The target is an aldo/keto reductase from Clostridiaceae.

Target sequence: MEYVQLGNTGLEVSRLCFGGLVIGPLQVNLPVEKGADVIVRALDLGINFIDTADLYDTYSHIREAIKRTGKKPIVASRCYAYTREGAARSLEKARKELDMDVIDIFGLHEQESRLTLKGHEEALDYFFNAREKGLIKAVGVSTHNIEVVEACTEIPEIDAR

Starting minibinder: GRLRLRPATEEEVGGLFRLKFLVIFSEDEIIILPMELSVLEDEDDDEPIIVAVFPEKVFDIDR

Predicted structure:
């Protein structure tokens, strides 16, 4: 297994990342115990990076796998919240259900356009504040659109404060 | 067993996009992590694992 440093975050991740969507109710819908079996197998192969989202409903599967192995994978999760209050609730749910005081990477799910990203600016601002408070190590934004990636590099709130 | 890595089909991931980006904002840089959904197969095991594969080079943007 090859491992990569994620810039200056202090996070060293396996180049293979376990995806949480497929085992959850949106796809195969494995019971917690069976989903955890799959995750444990990924961890035993040397994967230390897990990618999921609140919508995937797989926090309990991940929590169980962590409990069984005693390993501490790096977890990236995300939500569709667009208000500060919604962002706060989503992060607290993740921290509670994963039983993790600090989430490694947390933020916005599937931002489809520059306009979508701007419409979520309050939630994004909340996540930057949460990072400053030590509740998350890094803020994430997921997208299938390279123009949204470009827009993320232009966000002034990151540079200002 | 023998492990194999290949791109996932749309059928295997239920219509998910195989390529997506995770943009990561650290204290002093922006990391762009391109991700490709793939299947990790064990010849001795009938249950493949769906994984994301990162390129060797991760793109960093200093601020």

All structures and binding effects here are computed estimates, and confirming them would take experiments.

## Candidate 1

Q: Give me a call on L22Q, D45H and A52S in the starting binder: keep, cut, or indifferent?

A: Keep; predicted binding improves. Binder L22 only grazes the target, whereas Q22 hydrogen-bonds to target R78, plausibly suiting this charged spot. H45 gives up a salt bridge but stays against target R41, and S52 retains the backbone bond to target C17. All three carry forward, with the credit unresolved.

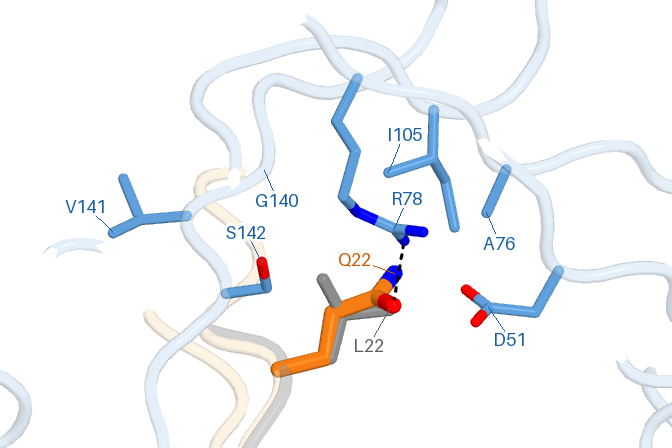
L22Q near target D51 and R78, with the old side chain gray, the new one orange and target residues blue. The close-ups each come from a single predicted structure, whose polar contacts are dashed; the discussion ignores those that don't recur across predictions.

## Candidate 2

Q: Were the binder to carry L19I, how would it fare against the best design so far?

A: Likely on par, so L19 stays. Either side chain merely brushes target H144, leaving little for a change in branching to affect.

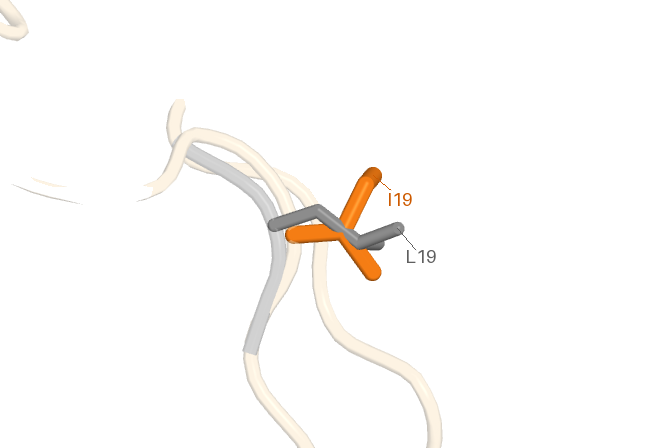
L19I, with no target residue close enough to draw.

## Candidate 3

Q: Thinking about L33F for the binder. Worth it?

A: Probably not; binding is predicted to fall sharply. Leucine rests against target F49, while phenylalanine meets target L6 instead, and binder E29 loses a hydrogen bond to target N8. The larger, rigid ring may fit poorly here.

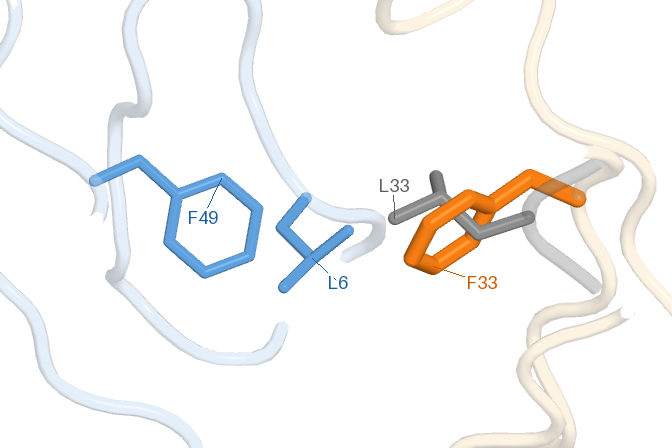
L33F with target L6 and F49.

## Candidate 4

Q: Keep or cut L33V, H45Y and V51F?

A: Cut; modelled binding is far worse. The shorter V33 loses target F49, F51 shifts from target C17 to L16, and Y45 still meets target R41. Binder L3 and L5 also lose their contacts, suggesting disturbed hydrophobic packing.

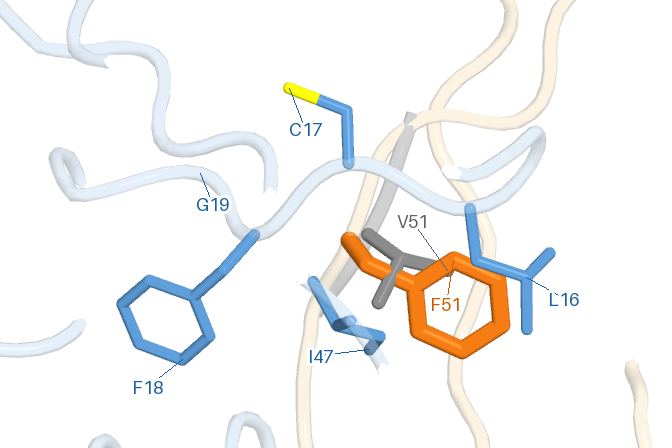
V51F with target L16, C17 and F18.

## Candidate 5

Q: How would the binder fare with E27K, V51L and E56R?

A: Likely worse than the best design so far. R56 turns a salt bridge with target R15 into a meeting of positive charges, and binder F54 loses its backbone pairing there. That may outweigh K27 removing a like-charge pairing with target E132. L51 also trades target C17 for L16, F18 and I47, so the cause is uncertain.

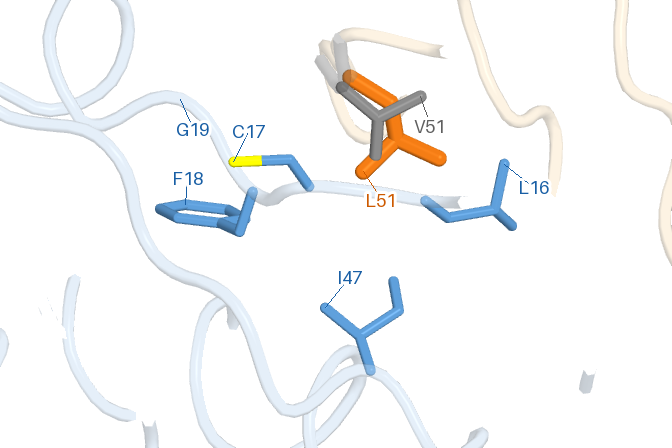
V51L with target L16, C17, F18 and I47.

## Candidate 6

Q: Are V23I, I24L and I30S worth making?

A: Probably not; a large drop in binding is predicted. I23 and L24 preserve their predecessors' contacts, but the small, polar S30 loses target T153. That makes I30S a suspect, though it is never tested alone.

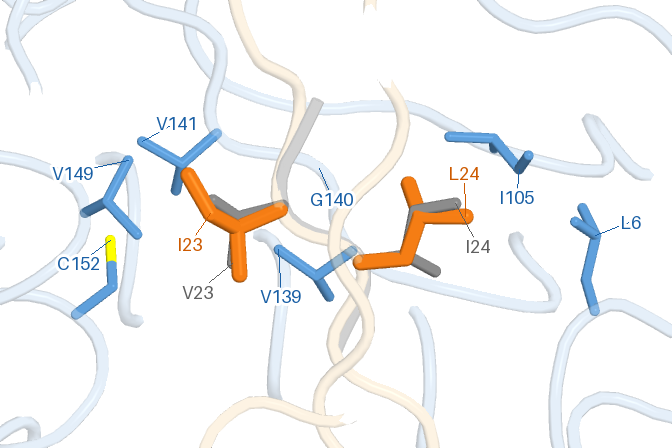
V23I and I24L with target I105, V141, V149 and C152.

## Candidate 7

Q: What's the call on I49L with F54I?

A: Keep both; computed binding improves. L49 holds target R41 and A42 while releasing F18. I54 keeps the backbone bonds to target R15 and contact with F49, exchanging target V4, V13 and S14 for C17. The smaller side chain may fit more comfortably, but the contacts offer no clear explanation.

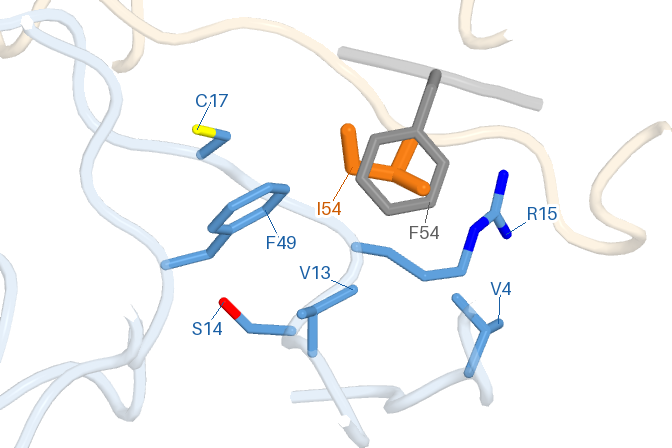
F54I with target V4, V13, R15, C17 and F49.

## Candidate 8

Q: Were the binder to carry E56Q, how would it compare?

A: Likely on par, so E56 stays. In the best design so far, the glutamate only skims target V4 and R15. Neutral glutamine settles against that arginine without evident benefit.

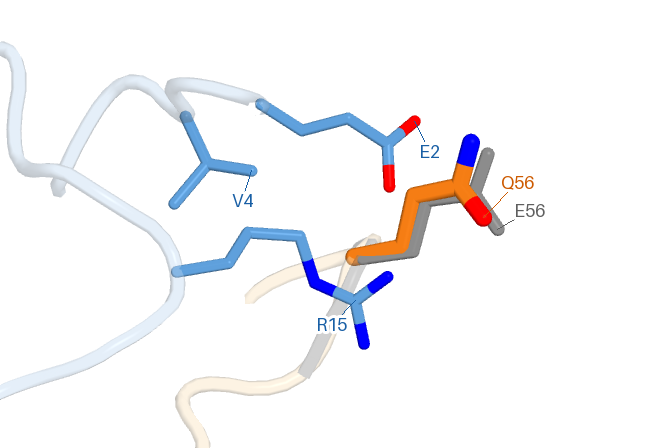
E56Q with target E2, V4 and R15.

## Candidate 9

Q: Thinking about K20Q. Worth it?

A: Not for binding; no change is expected. Glutamine keeps contact with target H144 and loses both the salt bridge to target D51 and the like-charge pairing with R78. The lost attraction and repulsion may cancel.

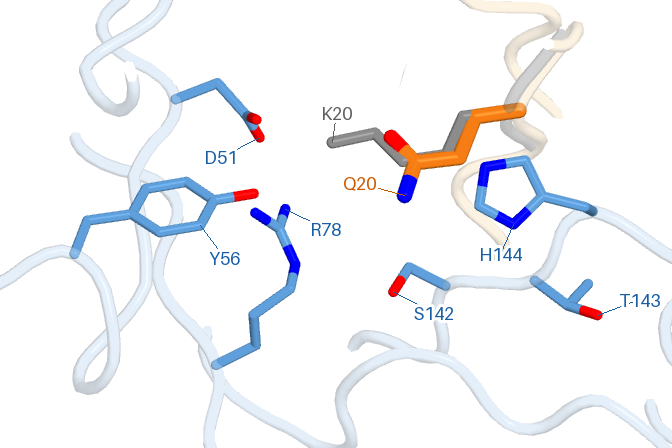
K20Q with target D51, R78 and H144.

## Candidate 10

Q: L16M, E29D and E56D: keep, cut, or indifferent?

A: Indifferent; predicted binding is flat, and none carries forward. M16 still meets target L21, D29 keeps the hydrogen bonds to target N8 but leaves G7, and D56 forms a salt bridge with target R15 while approaching negative E2. Contacts lost by binder L5 and I30 may offset any gain.

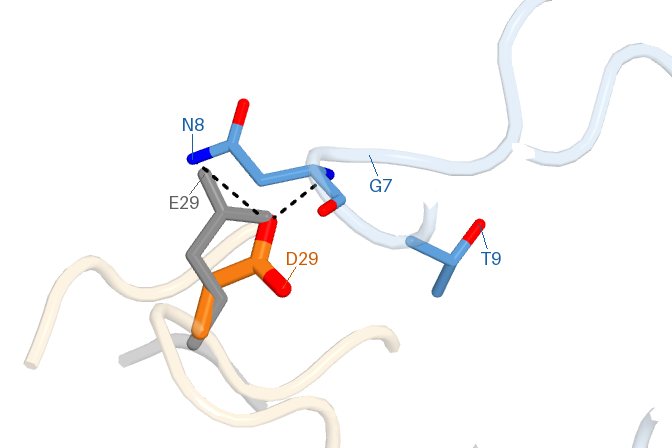
E29D with target G7, N8 and T9.

## Candidate 11

Q: How would H45K fare against the best design so far?

A: Likely about equal, so H45 stays. Both side chains lie against target R41, and this loop position appears to tolerate a positive charge.

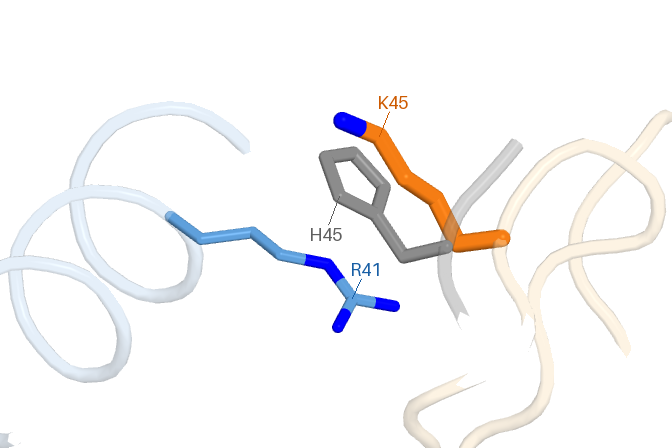
H45K beside target R41.

## Candidate 12

Q: Would F25Q, E27R and L33A be worthwhile?

A: Probably not; predicted binding falls steeply. Polar Q25 keeps its backbone bonds and target F128 but stops nestling against target V139, V141 and C152, while A33 loses target L6. R27 gains a salt bridge with target E132, apparently too little to repay the lost hydrophobic contact.

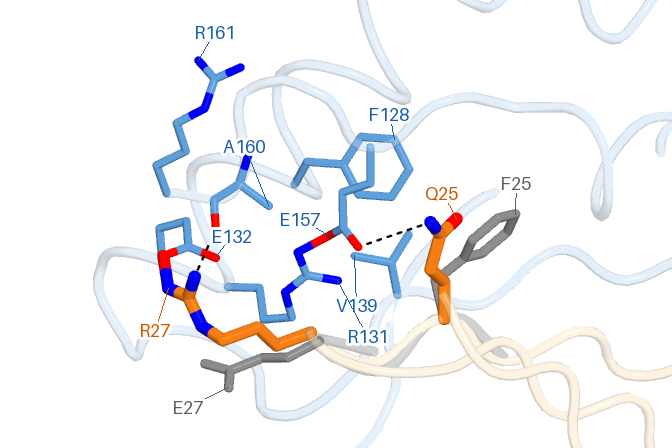
F25Q and E27R with target F128, R131, E132 and V139.

## Candidate 13

Q: Your call on L19P, I32F and I50V?

A: Cut; computed binding worsens. F32 adds target I146 to its contact with V149, V50 retains target G19 and V22, and P19 remains peripheral, so these contacts don't explain the drop. Proline, which restricts the backbone and lacks an amide hydrogen, may strain its strand.

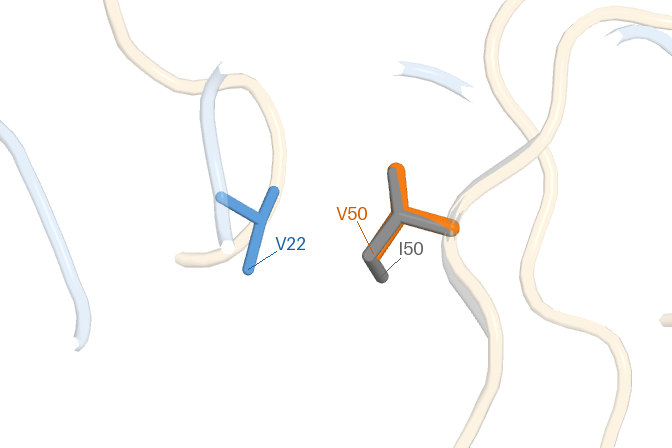
I50V beside target V22.

## Candidate 14

Q: Were the binder to carry V53L, how would it fare?

A: Likely better, and it becomes the best design so far. Valine scarcely reaches target R15 and L16, whereas leucine lies against both. The extra carbon plausibly fills space beside this target strand. Binder L33 also regains target F49, although binder I50 loses a backbone bond.

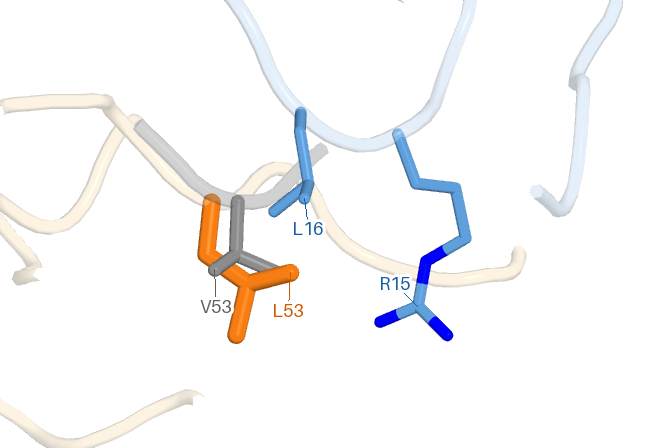
V53L with target R15 and L16.

## Candidate 15

Q: Thinking about F25Y with S26A. Worth it?

A: Not for binding, which is expected to hold steady. Tyrosine keeps an aromatic ring against target F128, V139 and C152, trading V141 and I155 for a hydrogen bond to the target's C152 backbone. A26 still bonds to target R131 through its backbone, which needs no serine hydroxyl.

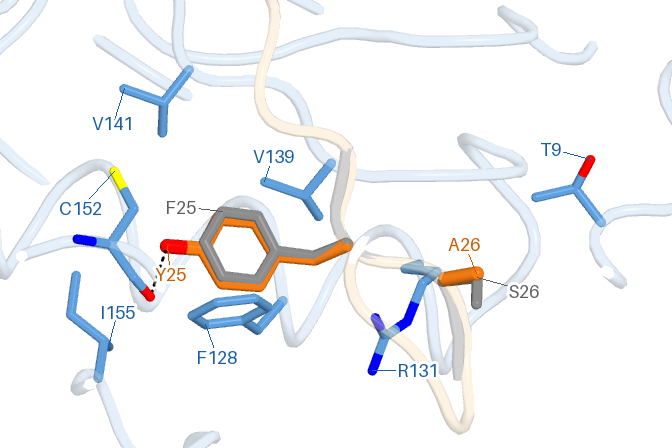
F25Y and S26A with target F128, R131, V139 and C152.

## Candidate 16

Q: Keep, cut, or indifferent on E29Q and I54M?

A: Indifferent; modelled binding is level, so neither is adopted. Q29 leaves target G7 but retains the bond to N8. Flexible M54 adds target V13 and F49 while preserving the backbone bonds to R15, so extra contacts need not mean a predicted gain.

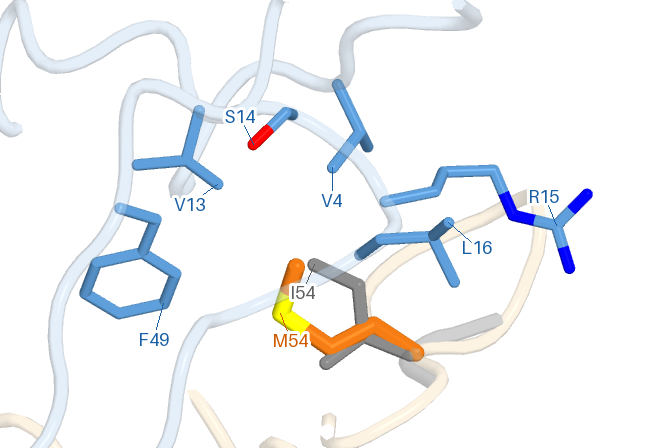
I54M with target V13, R15 and F49.

## Candidate 17

Q: How would a binder with F25L and V51I compare?

A: Likely worse than the best design so far. I51 meets target C17 as valine does. L25 keeps its backbone bonds, but its side chain holds only target F128, losing V139, V141, C152 and I155. Leucine seems too small for this pocket.

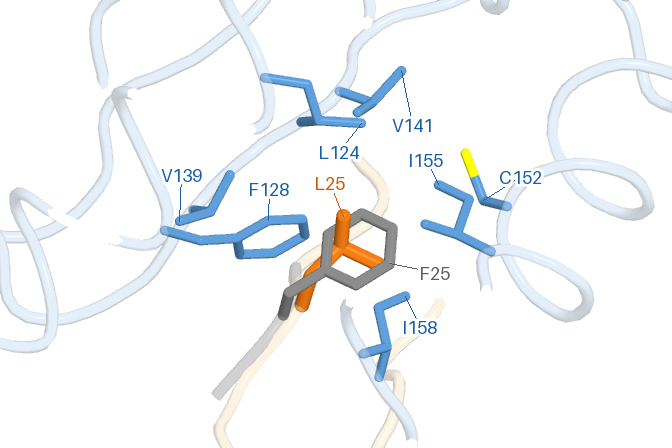
F25L with target F128, V139, V141, C152 and I155.

## Candidate 18

Q: Are L5E, F25M and R63Q worth a try?

A: Probably not; binding is predicted to be far weaker. Charged E5 largely lets go of hydrophobic target L16, and M25 loses target C152 and I155. Q63 picks up target D159. Either hydrophobic loss could be responsible.

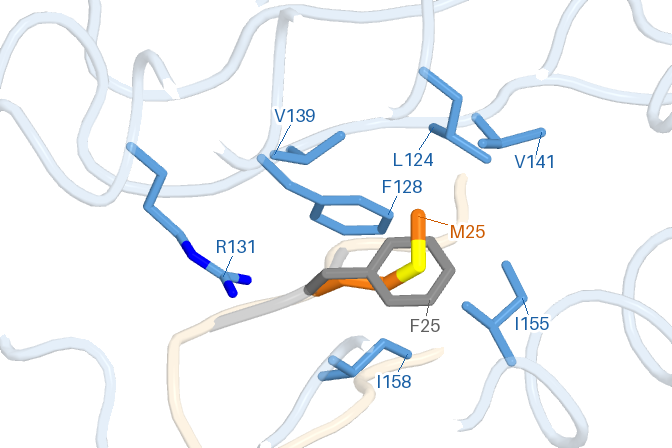
F25M with target F128, V139, V141 and I155.

## The best design

Candidate 14 is the overall best, carrying L22Q, D45H, I49L, A52S, V53L and F54I. It is predicted to bind far better than the start, with a confidently modelled interface.

Final sequence: GRLRLRPATEEEVGGLFRLKFQVIFSEDEIIILPMELSVLEDEDHDEPLIVSLIPEKVFDIDR

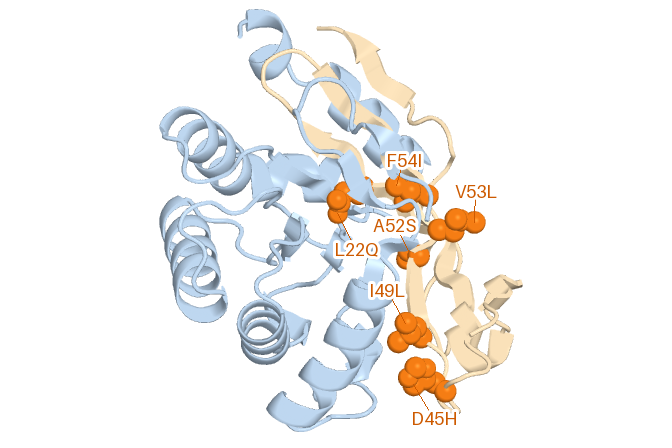
The final complex, with the target pale blue, the binder pale orange and side chains that differ from the start as orange spheres.

## What this target wants

The predictions favor paired strands supported by well-fitted hydrophobic side chains. Binder F21, V23 and F25 pair their backbones with target T143, V141 and V139, while binder S52 and I54 pair with target C17 and R15.

On the binder, they favor an aromatic ring at 25, either phenylalanine or tyrosine, and leucine at 33 and 53. V53L is the only gain isolated to one replacement. Glutamine at 22, facing target R78, and aliphatic residues at 49 and 54 belong to favorable combinations, and hydrophobic L5 and I30 look worth preserving. Positions 20, 29 and 45 tolerate other polar residues.

The clearest thing to avoid is phenylalanine at binder position 33. Evidence from combined replacements also argues against shrinking 30 or 33, removing the ring at 25, enlarging V51, and placing a charge at 5, proline at 19 or arginine at 56 beside target R15.